Q: The target is a DUF1488 domain-containing protein from Ancylobacter.

Target sequence: MVLHHSAMPADDLPDSREIRFRLRGDKDLITCLVGWDVLDRLGDSEAASRADRLARFEEHRTGIEAAAMRKIDTSGAPDGVLRLKAADILQQ

Starting nanobody sequence: EVQLVESGGGLVQAGESLRLSCAASGSIADAKVAGWYRQPPGKQREGVAAITLLNYEIYAESVKGRFAISKANAKNTVYLQMNSLRPEDTAVYYCKVYKGGRSYWGQGTQVTVSS

The predicted pose of the binder on its target:
């Protein structure tokens, strides 16, 4: 499956401590999740607020989406969900 | 390289409004994110509002409905309209632009809201 950028806004999910964003597949949107801990590492500091986390996500969106596009080939998206870990985004 | 200069801070009473401006020395049209952060006395700096390359607006919950971010690409300027100000909004406000893989920060402008 080939995924494309959706241009849809991301959501901050405090109950699970994740950011949710979407990528477009051929027929469906794929829900992608990235943890707050990953965003803290990307910014070299703990994000102070919802606005800080979402802004940091948008700053790094291109790299995070690229990691999701690579991971879909190995893990798929069970139930339309792709979960990203730090290793998926921060590896060389 | 982008230099940022904030203006529009000052001392106001609760319920009043202020408009902050952030003038950039170069183009901000291709900035992935431009926004405002604040550091209240004795607290960590926190995100207040941001606007993305796709014009999506992000707000802290505490300012939603009271503050409005905008940008004028032709003027290389980011604005923060602050309405219904409260003493809790007292902070140094910083402009930030993320462009070309780098963060650029202004020197900050003081906003003080008295009760």
């Amino acid at each position: 499956m080939v995924l494309h950028h959706s241009a849809m806004p991301a959501d901050d999910l405090p109950d699970s401590r994740e950011i949710r964003f979407r990528l477009r597949g051929d027929k469906d949107l794929i829900t992608c999740l990235v943890g707050w801990d990953v965003l803290d590492r990307l910014g070299d500091s703990e994000a102070a607020s919802r606005a800080d986390r979402l802004a940091r996500f948008e700053e790094h969106r291109t790299g995070i989406e690229a990691a999701a596009m690579r991971k879909i080939d190995t893990s798929g998206a069970p139930d339309g969900v792709l979960r990203l870990k730090a290793a998926d985004i921060l590896q060389q | 390289e982008v230099q940022l200069v904030e203006s529009g801070g000052g001392l106001v009473q609760a319920g009043e409004s202020l408009r902050l401006s952030c003038a950039a020395s170069g183009s901000i049209a291709d900035a992935k994110v431009a926004g405002w952060y604040r550091q209240p006395p004795g607290k960590q700096r926190e995100g207040v509002a941001a606007i993305t390359l796709l014009n999506y607006e992000i707000y802290a919950e505490s300012v939603k409905g009271r503050f409005a971010i905008s940008k004028a690409n032709a003027k290389n300027t980011v604005y923060l309209q602050m309405n219904s100000l409260r003493p809790e909004d007292t902070a140094v406000y910083y402009c930030k632009v993320y462009k070309g893989g780098r963060s650029y920060w202004g020197q900050g402008t003081q906003v003080t809201v008295s009760s």

A: Every structure and effect described here comes from computational prediction, not measurement.

Q: The first round changes the binder's isoleucine 58, which rests against target Ala51 and Leu54, to methionine. True or false: this boosts predicted affinity.

A: True, modelled affinity rises, and this becomes the incumbent. Met58 in CDR2 trades target Ala51 for Ala55 and Glu58 while keeping Leu54, perhaps because its flexible chain reaches further along the helix. Binder Val33 also gains target Ala55, and binder Lys32 hydrogen-bonds to the backbone of target Glu59.

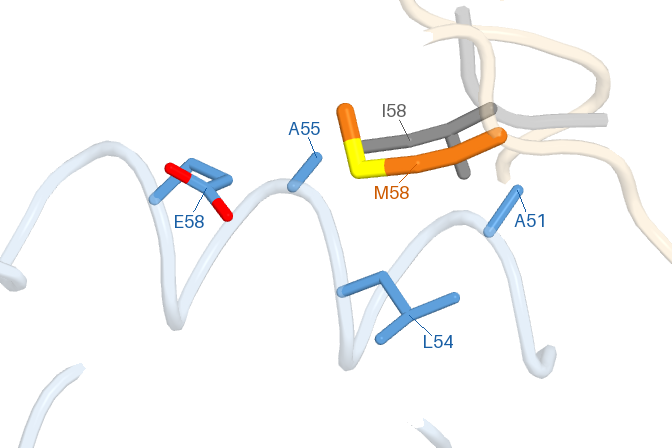
Isoleucine 58 (gray) to methionine (orange), with target Ala51, Leu54, Ala55 and Glu58 in blue. The close-ups each come from a single predicted structure, whose polar contacts are dashed; some don't hold up in repeat predictions, and the text doesn't count them.

Q: Binder Leu54 has no steady contact, while Tyr56 touches target Pro9 and Tyr98 touches target Glu59. Does mutating leucine 54 to proline, tyrosine 56 to proline and tyrosine 98 to serine cost anything?

A: Yes, much of the predicted binding is lost, and no reliable complex emerges. The prolines may distort CDR2, but no single mutation can be blamed.

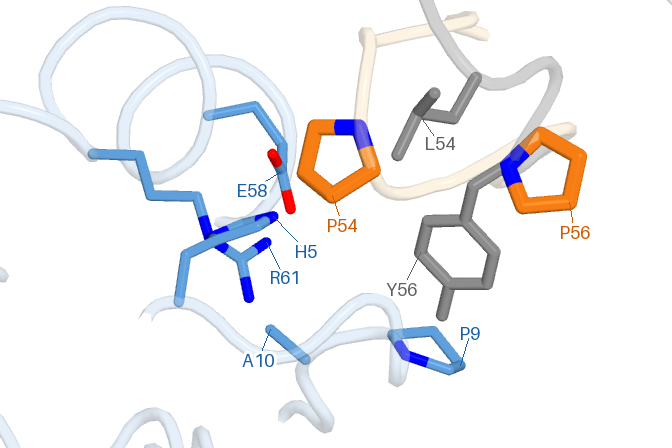
Leucine 54 and tyrosine 56 to prolines, overlaid on the earlier pose near target Pro9, Glu58 and Arg61.

Q: Binder Thr52 lies against target Glu58. Does threonine 52 to valine raise, lower or preserve predicted binding?

A: It lowers it sharply, leaving the modelled placement uncertain. Valine swaps a hydroxyl for a methyl, but the contacts don't explain so large a drop.

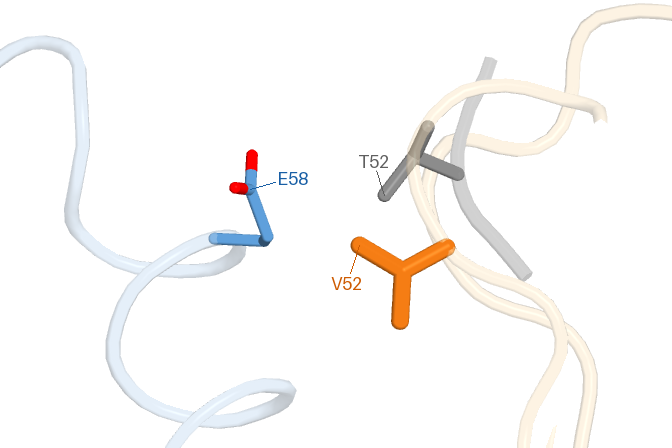
Threonine 52 to valine, beside target Glu58.

Q: Binder Tyr56 and Tyr98 meet target Pro9 and Glu59, and Tyr59's backbone hydrogen-bonds to target Arg50. Do tyrosine 56 to phenylalanine, tyrosine 59 to tryptophan and tyrosine 98 to arginine leave the prediction unchanged?

A: No, computed binding falls steeply. Without a trustworthy complex, their separate effects are unclear.

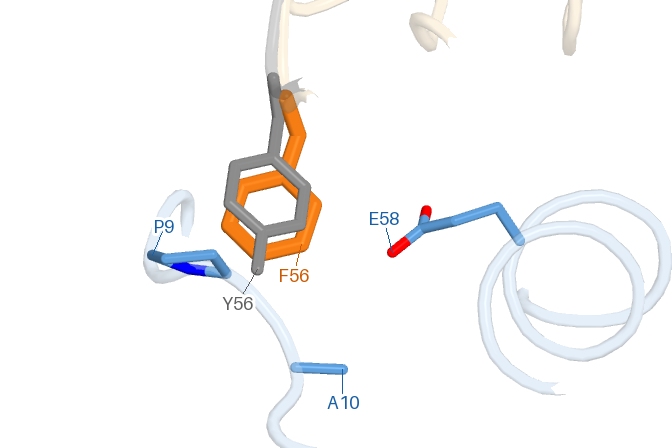
Tyrosine 56 to phenylalanine, overlaid on the earlier pose near target Pro9, Ala10 and Glu58.

Q: Arg102 in the binder's CDR3 makes no lasting target contact. Characterise the outcome of arginine 102 to valine.

A: Predicted binding is about the same, so the incumbent stays. Valine makes no lasting contact either, which probably explains the tolerance.

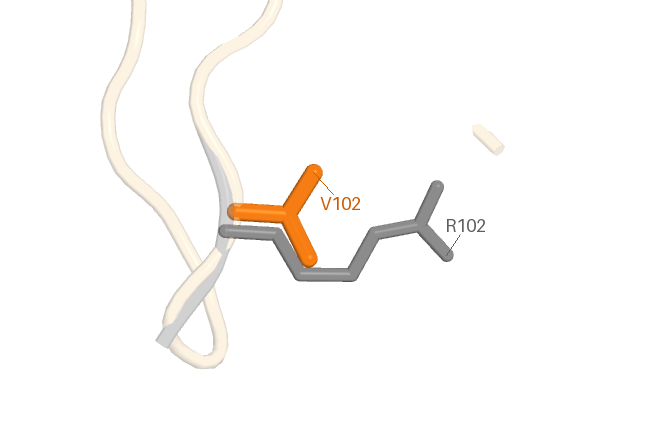
Arginine 102 to valine, with no target residue close enough to draw.

Q: Binder Tyr98 leans on target Glu59. How would you describe the impact of tyrosine 98 to lysine alone?

A: Strongly negative in the prediction, with no dependable docking. A positive charge might seem suited to glutamate, but it apparently cannot replace the ring's broad surface.

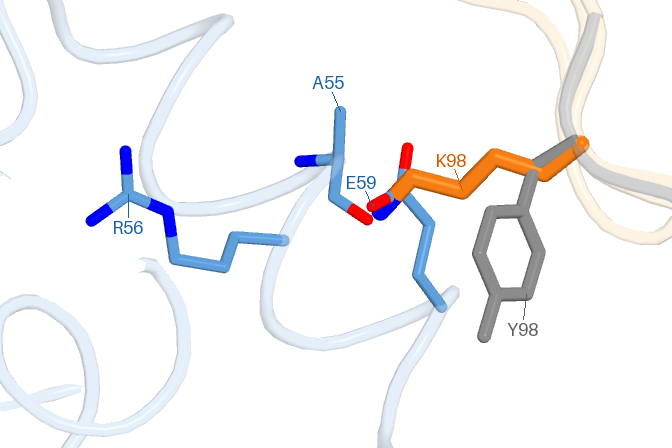
Tyrosine 98 to lysine, overlaid on the earlier pose near target Ala55, Arg56 and Glu59.

Q: True or false: tyrosine 98 to aspartate, at that same contact, boosts predicted affinity.

A: False; expected affinity drops far, and the binder has no clear placement. Aspartate removes the ring and may also repel target Glu59.

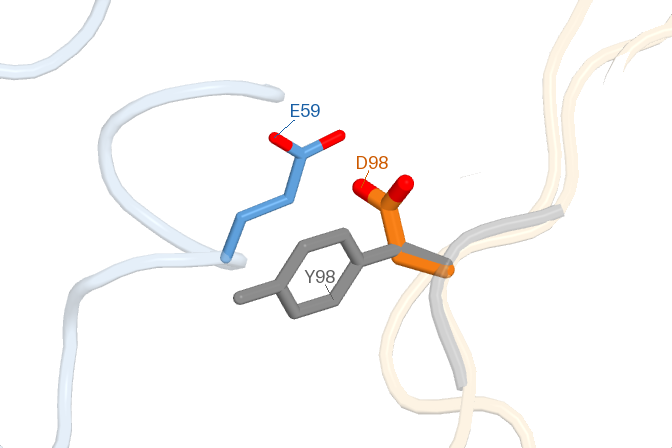
Tyrosine 98 to aspartate, beside target Glu59.

Q: Binder Tyr56 sits on Pro9, in a target loop. Does tyrosine 56 to lysine cost anything?

A: Yes, modelled binding weakens. The Pro9 contact disappears, Lys56 lies near the like charge of target Arg61, and binder Lys32 loses its hydrogen bond to target Thr62. Lost packing and repulsion plausibly both contribute.

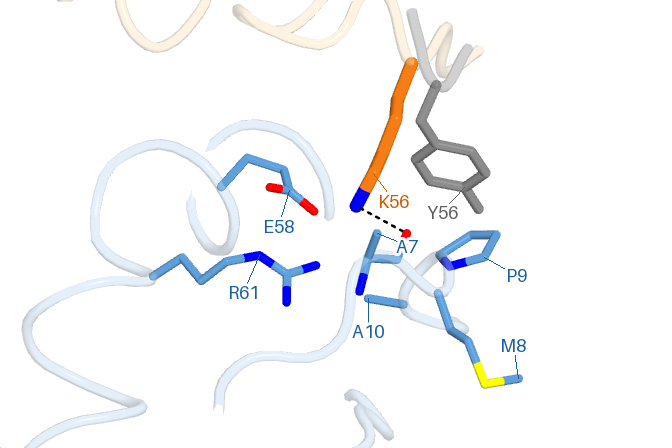
Tyrosine 56 to lysine, near target Pro9, Glu58 and Arg61.

Q: Binder Glu57 has no stable partner on the target. Indicate whether glutamate 57 to proline raises, lowers or preserves predicted binding.

A: It raises it, so Pro57 joins Met58 in the incumbent. Proline has no stable partner either, and Met58 loses target Ala55, so contacts don't explain the gain. Proline may stiffen CDR2 in a useful shape.

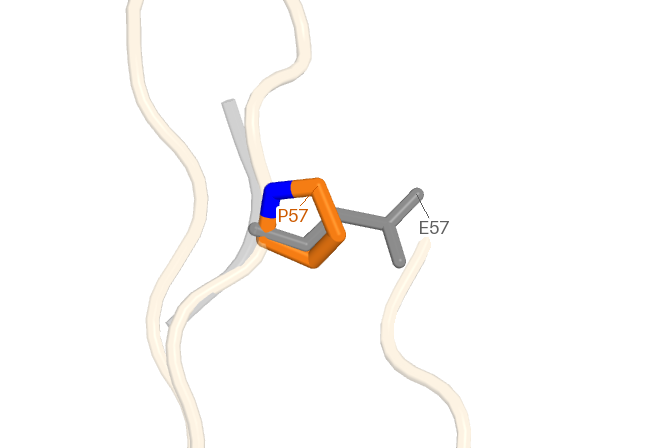
Glutamate 57 to proline, with no target residue near enough to show.

Q: On this incumbent, Thr52 still touches target Glu58. Does threonine 52 to valine leave things unchanged here?

A: No, predicted binding again plunges, with no convincing pose. Pro57 evidently isn't enough to accommodate the mutation.

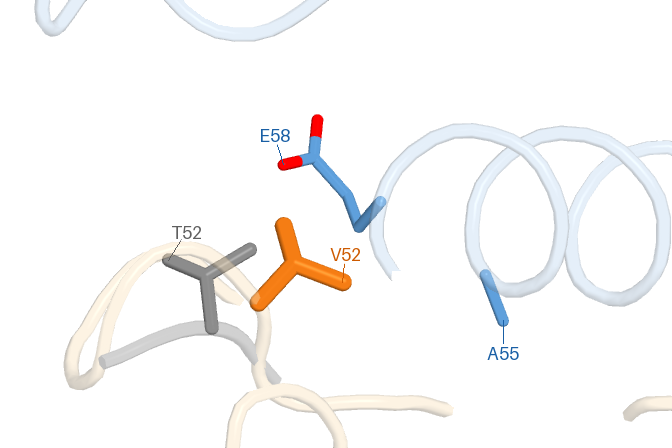
Threonine 52 to valine, with target Ala55 and Glu58.

Q: Val33 in the binder's CDR1 nestles against target Ala55, Glu58 and Glu59. Characterise the outcome of valine 33 to tyrosine.

A: Computed binding is severely impaired, and the complex becomes uncertain. A large ring probably cannot fit so close to the helix.

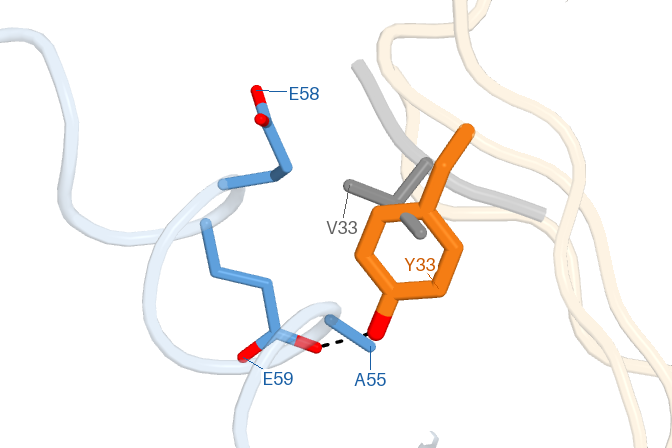
Valine 33 to tyrosine, with target Ala55, Glu58 and Glu59.

Q: Binder Met58 now touches target Leu54 and Glu58. What is the impact of methionine 58 to leucine?

A: Very negative, the prediction suggests. Leu58 keeps only target Leu54, and binder Glu61 stops packing against target Arg50. Both side chains are hydrophobic, so shape seems to matter.

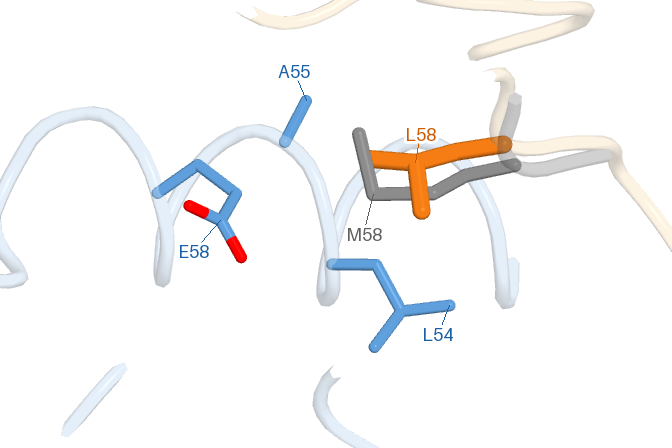
Methionine 58 to leucine, with target Leu54, Ala55 and Glu58.

Q: Binder Ala50 grazes target Ala55, while Tyr56 and Tyr98 contact target Pro9 and Glu59. True or false: alanine 50 to glutamine, tyrosine 56 to arginine and tyrosine 98 to glutamate together boost predicted affinity.

A: False; it falls greatly, and no credible complex is modelled. The charges echo earlier setbacks at binder positions 56 and 98, though this round isolates none of its mutations.

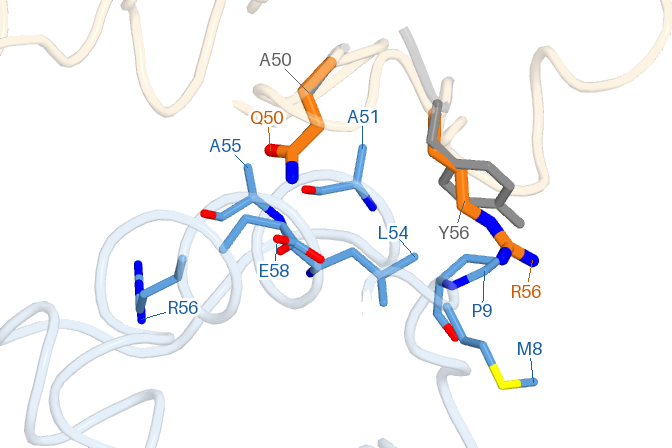
Tyrosine 56 to arginine and alanine 50 to glutamine, overlaid on the earlier pose near target Pro9, Ala55 and Glu58.

Q: Binder Thr52, Tyr56 and Tyr98 meet target Glu58, Pro9 and Glu59, respectively. Is there a cost to combining threonine 52 to serine, tyrosine 56 to phenylalanine and tyrosine 98 to tryptophan?

A: Yes, predicted binding declines. Yet those contacts all survive, Phe56 adds target Ala7 and Met8, and binder Leu54 reaches target Ala7. The contacts don't account for the loss, and a wider footprint need not be better.

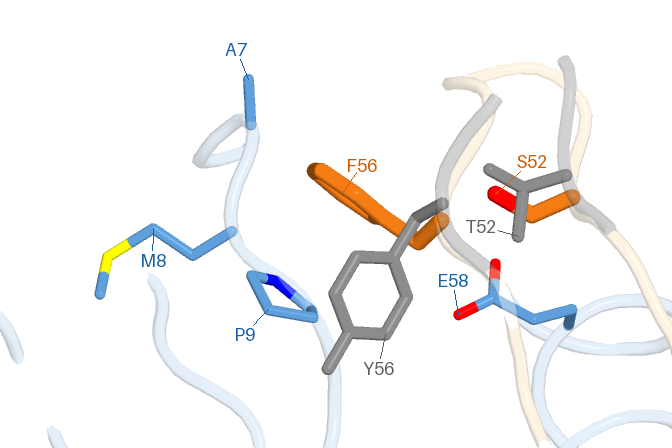
Tyrosine 56 to phenylalanine and threonine 52 to serine, with target Ala7, Met8, Pro9 and Glu58.

Q: Does tyrosine 98 to glycine, at the contact with target Glu59, raise, lower or preserve modelled binding?

A: It lowers it drastically, leaving no settled pose. Glycine has no side chain to lay against Glu59 and may also loosen CDR3.

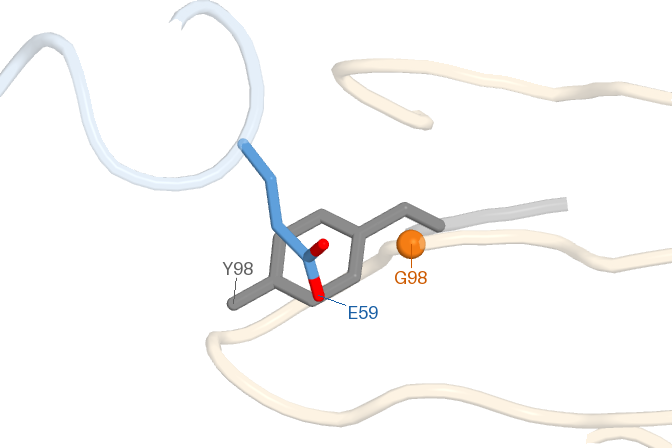
Tyrosine 98 to glycine, beside target Glu59.

Q: Does tyrosine 56 to leucine, at the contact with target Pro9, leave predicted binding unchanged?

A: Yes, roughly, and the incumbent keeps tyrosine. Leu56 still covers Pro9, suggesting that this spot needs a hydrophobic surface more than a ring.

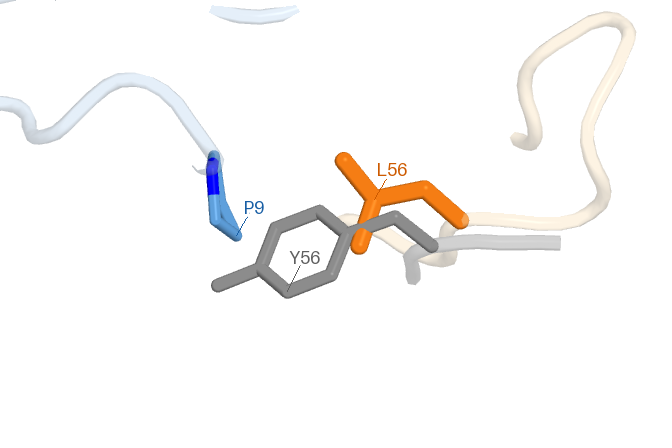
Tyrosine 56 to leucine, beside target Pro9.

Q: Characterise the outcome of valine 33 to methionine, where the binder meets target Ala55, Glu58 and Glu59.

A: Expected binding is badly impaired, with no reliable placement. Even a flexible hydrophobic chain seems too long here.

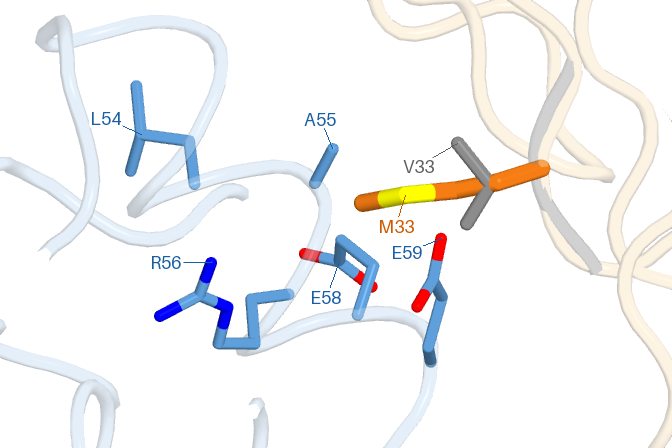
Valine 33 to methionine, overlaid on the earlier pose near target Ala55, Glu58 and Glu59.

Q: How would you describe the impact of valine 33 to arginine, facing those same residues?

A: Heavily negative in the prediction, and the docking is again doubtful. As with tyrosine and methionine, bulk is the likely problem, outweighing any attraction to the target's glutamates.

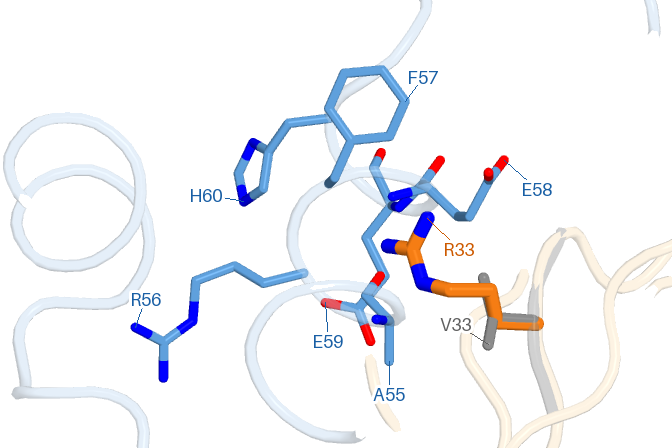
Valine 33 to arginine, overlaid on the earlier pose near target Ala55, Glu58 and Glu59.

Q: Binder Thr52 touches target Glu58, Met58 touches target Leu54 and Glu58, and Tyr98 touches target Glu59. True or false: threonine 52 to valine, methionine 58 to isoleucine and tyrosine 98 to phenylalanine together boost predicted affinity.

A: True, computed affinity rises, and all three enter the incumbent. Val52 keeps target Glu58, Ile58 meets target Leu54 and Ala55, and Phe98 keeps target Glu59. Binder Leu53 gains target Pro9 and Glu58, while Val33 lets go of target Glu58 and Glu59.

Val52 alone fares very poorly alongside Met58 and Tyr98, so its effect appears to depend on context. Restoring Ile58 may let CDR2 settle differently, but the credit cannot be divided.

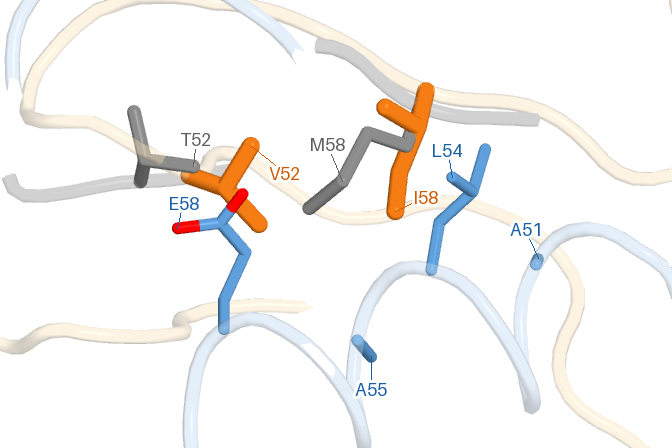
Methionine 58 to isoleucine and threonine 52 to valine, with target Ala51, Leu54, Ala55 and Glu58.

Q: Which design is best overall?

A: That one, which is predicted to bind far better than the start. With position 58 back to isoleucine, it differs only by Val52, Pro57 and Phe98.

Final sequence: EVQLVESGGGLVQAGESLRLSCAASGSIADAKVAGWYRQPPGKQREGVAAIVLLNYPIYAESVKGRFAISKANAKNTVYLQMNSLRPEDTAVYYCKVFKGGRSYWGQGTQVTVSS

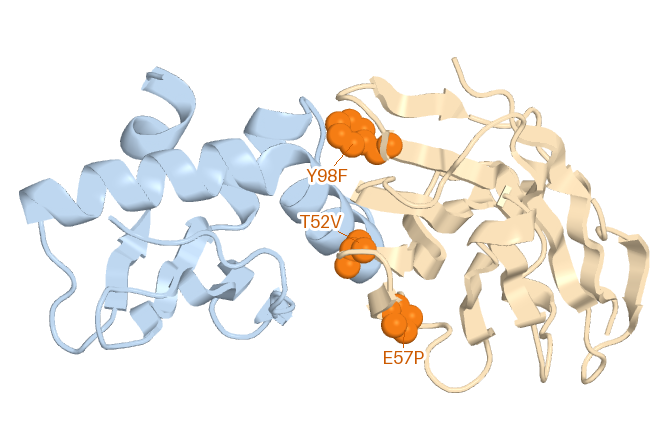
The final complex, with the target pale blue, the binder pale orange and side chains that differ from the start as orange spheres.

Q: What does this target want from a binder?

A: The predictions favor closely fitting nonpolar side chains against its helical face, even beside its glutamates. On the binder, that means a small valine at 33, a tyrosine or phenylalanine ring at 98, and isoleucine or methionine at 58. Val52 is favored only in the company of Ile58 and Phe98. Target Pro9 suits tyrosine or leucine at binder position 56, with Leu53 alongside, and Pro57 seems to help indirectly.

Polar contacts complete the modelled interface. Binder Lys32 hydrogen-bonds to target Thr62, and Lys96 forms a salt bridge with target Glu59. The backbone of binder Gly47 bonds to target Ser49 and Asp52, and that of Tyr59 to target Arg50.

In the binder, the predictions argue against bulk at 33, leucine at 58, positive charge at 56 and losing the ring at 98. Trading packing for a seemingly complementary charge is disfavored at both 33 and 98.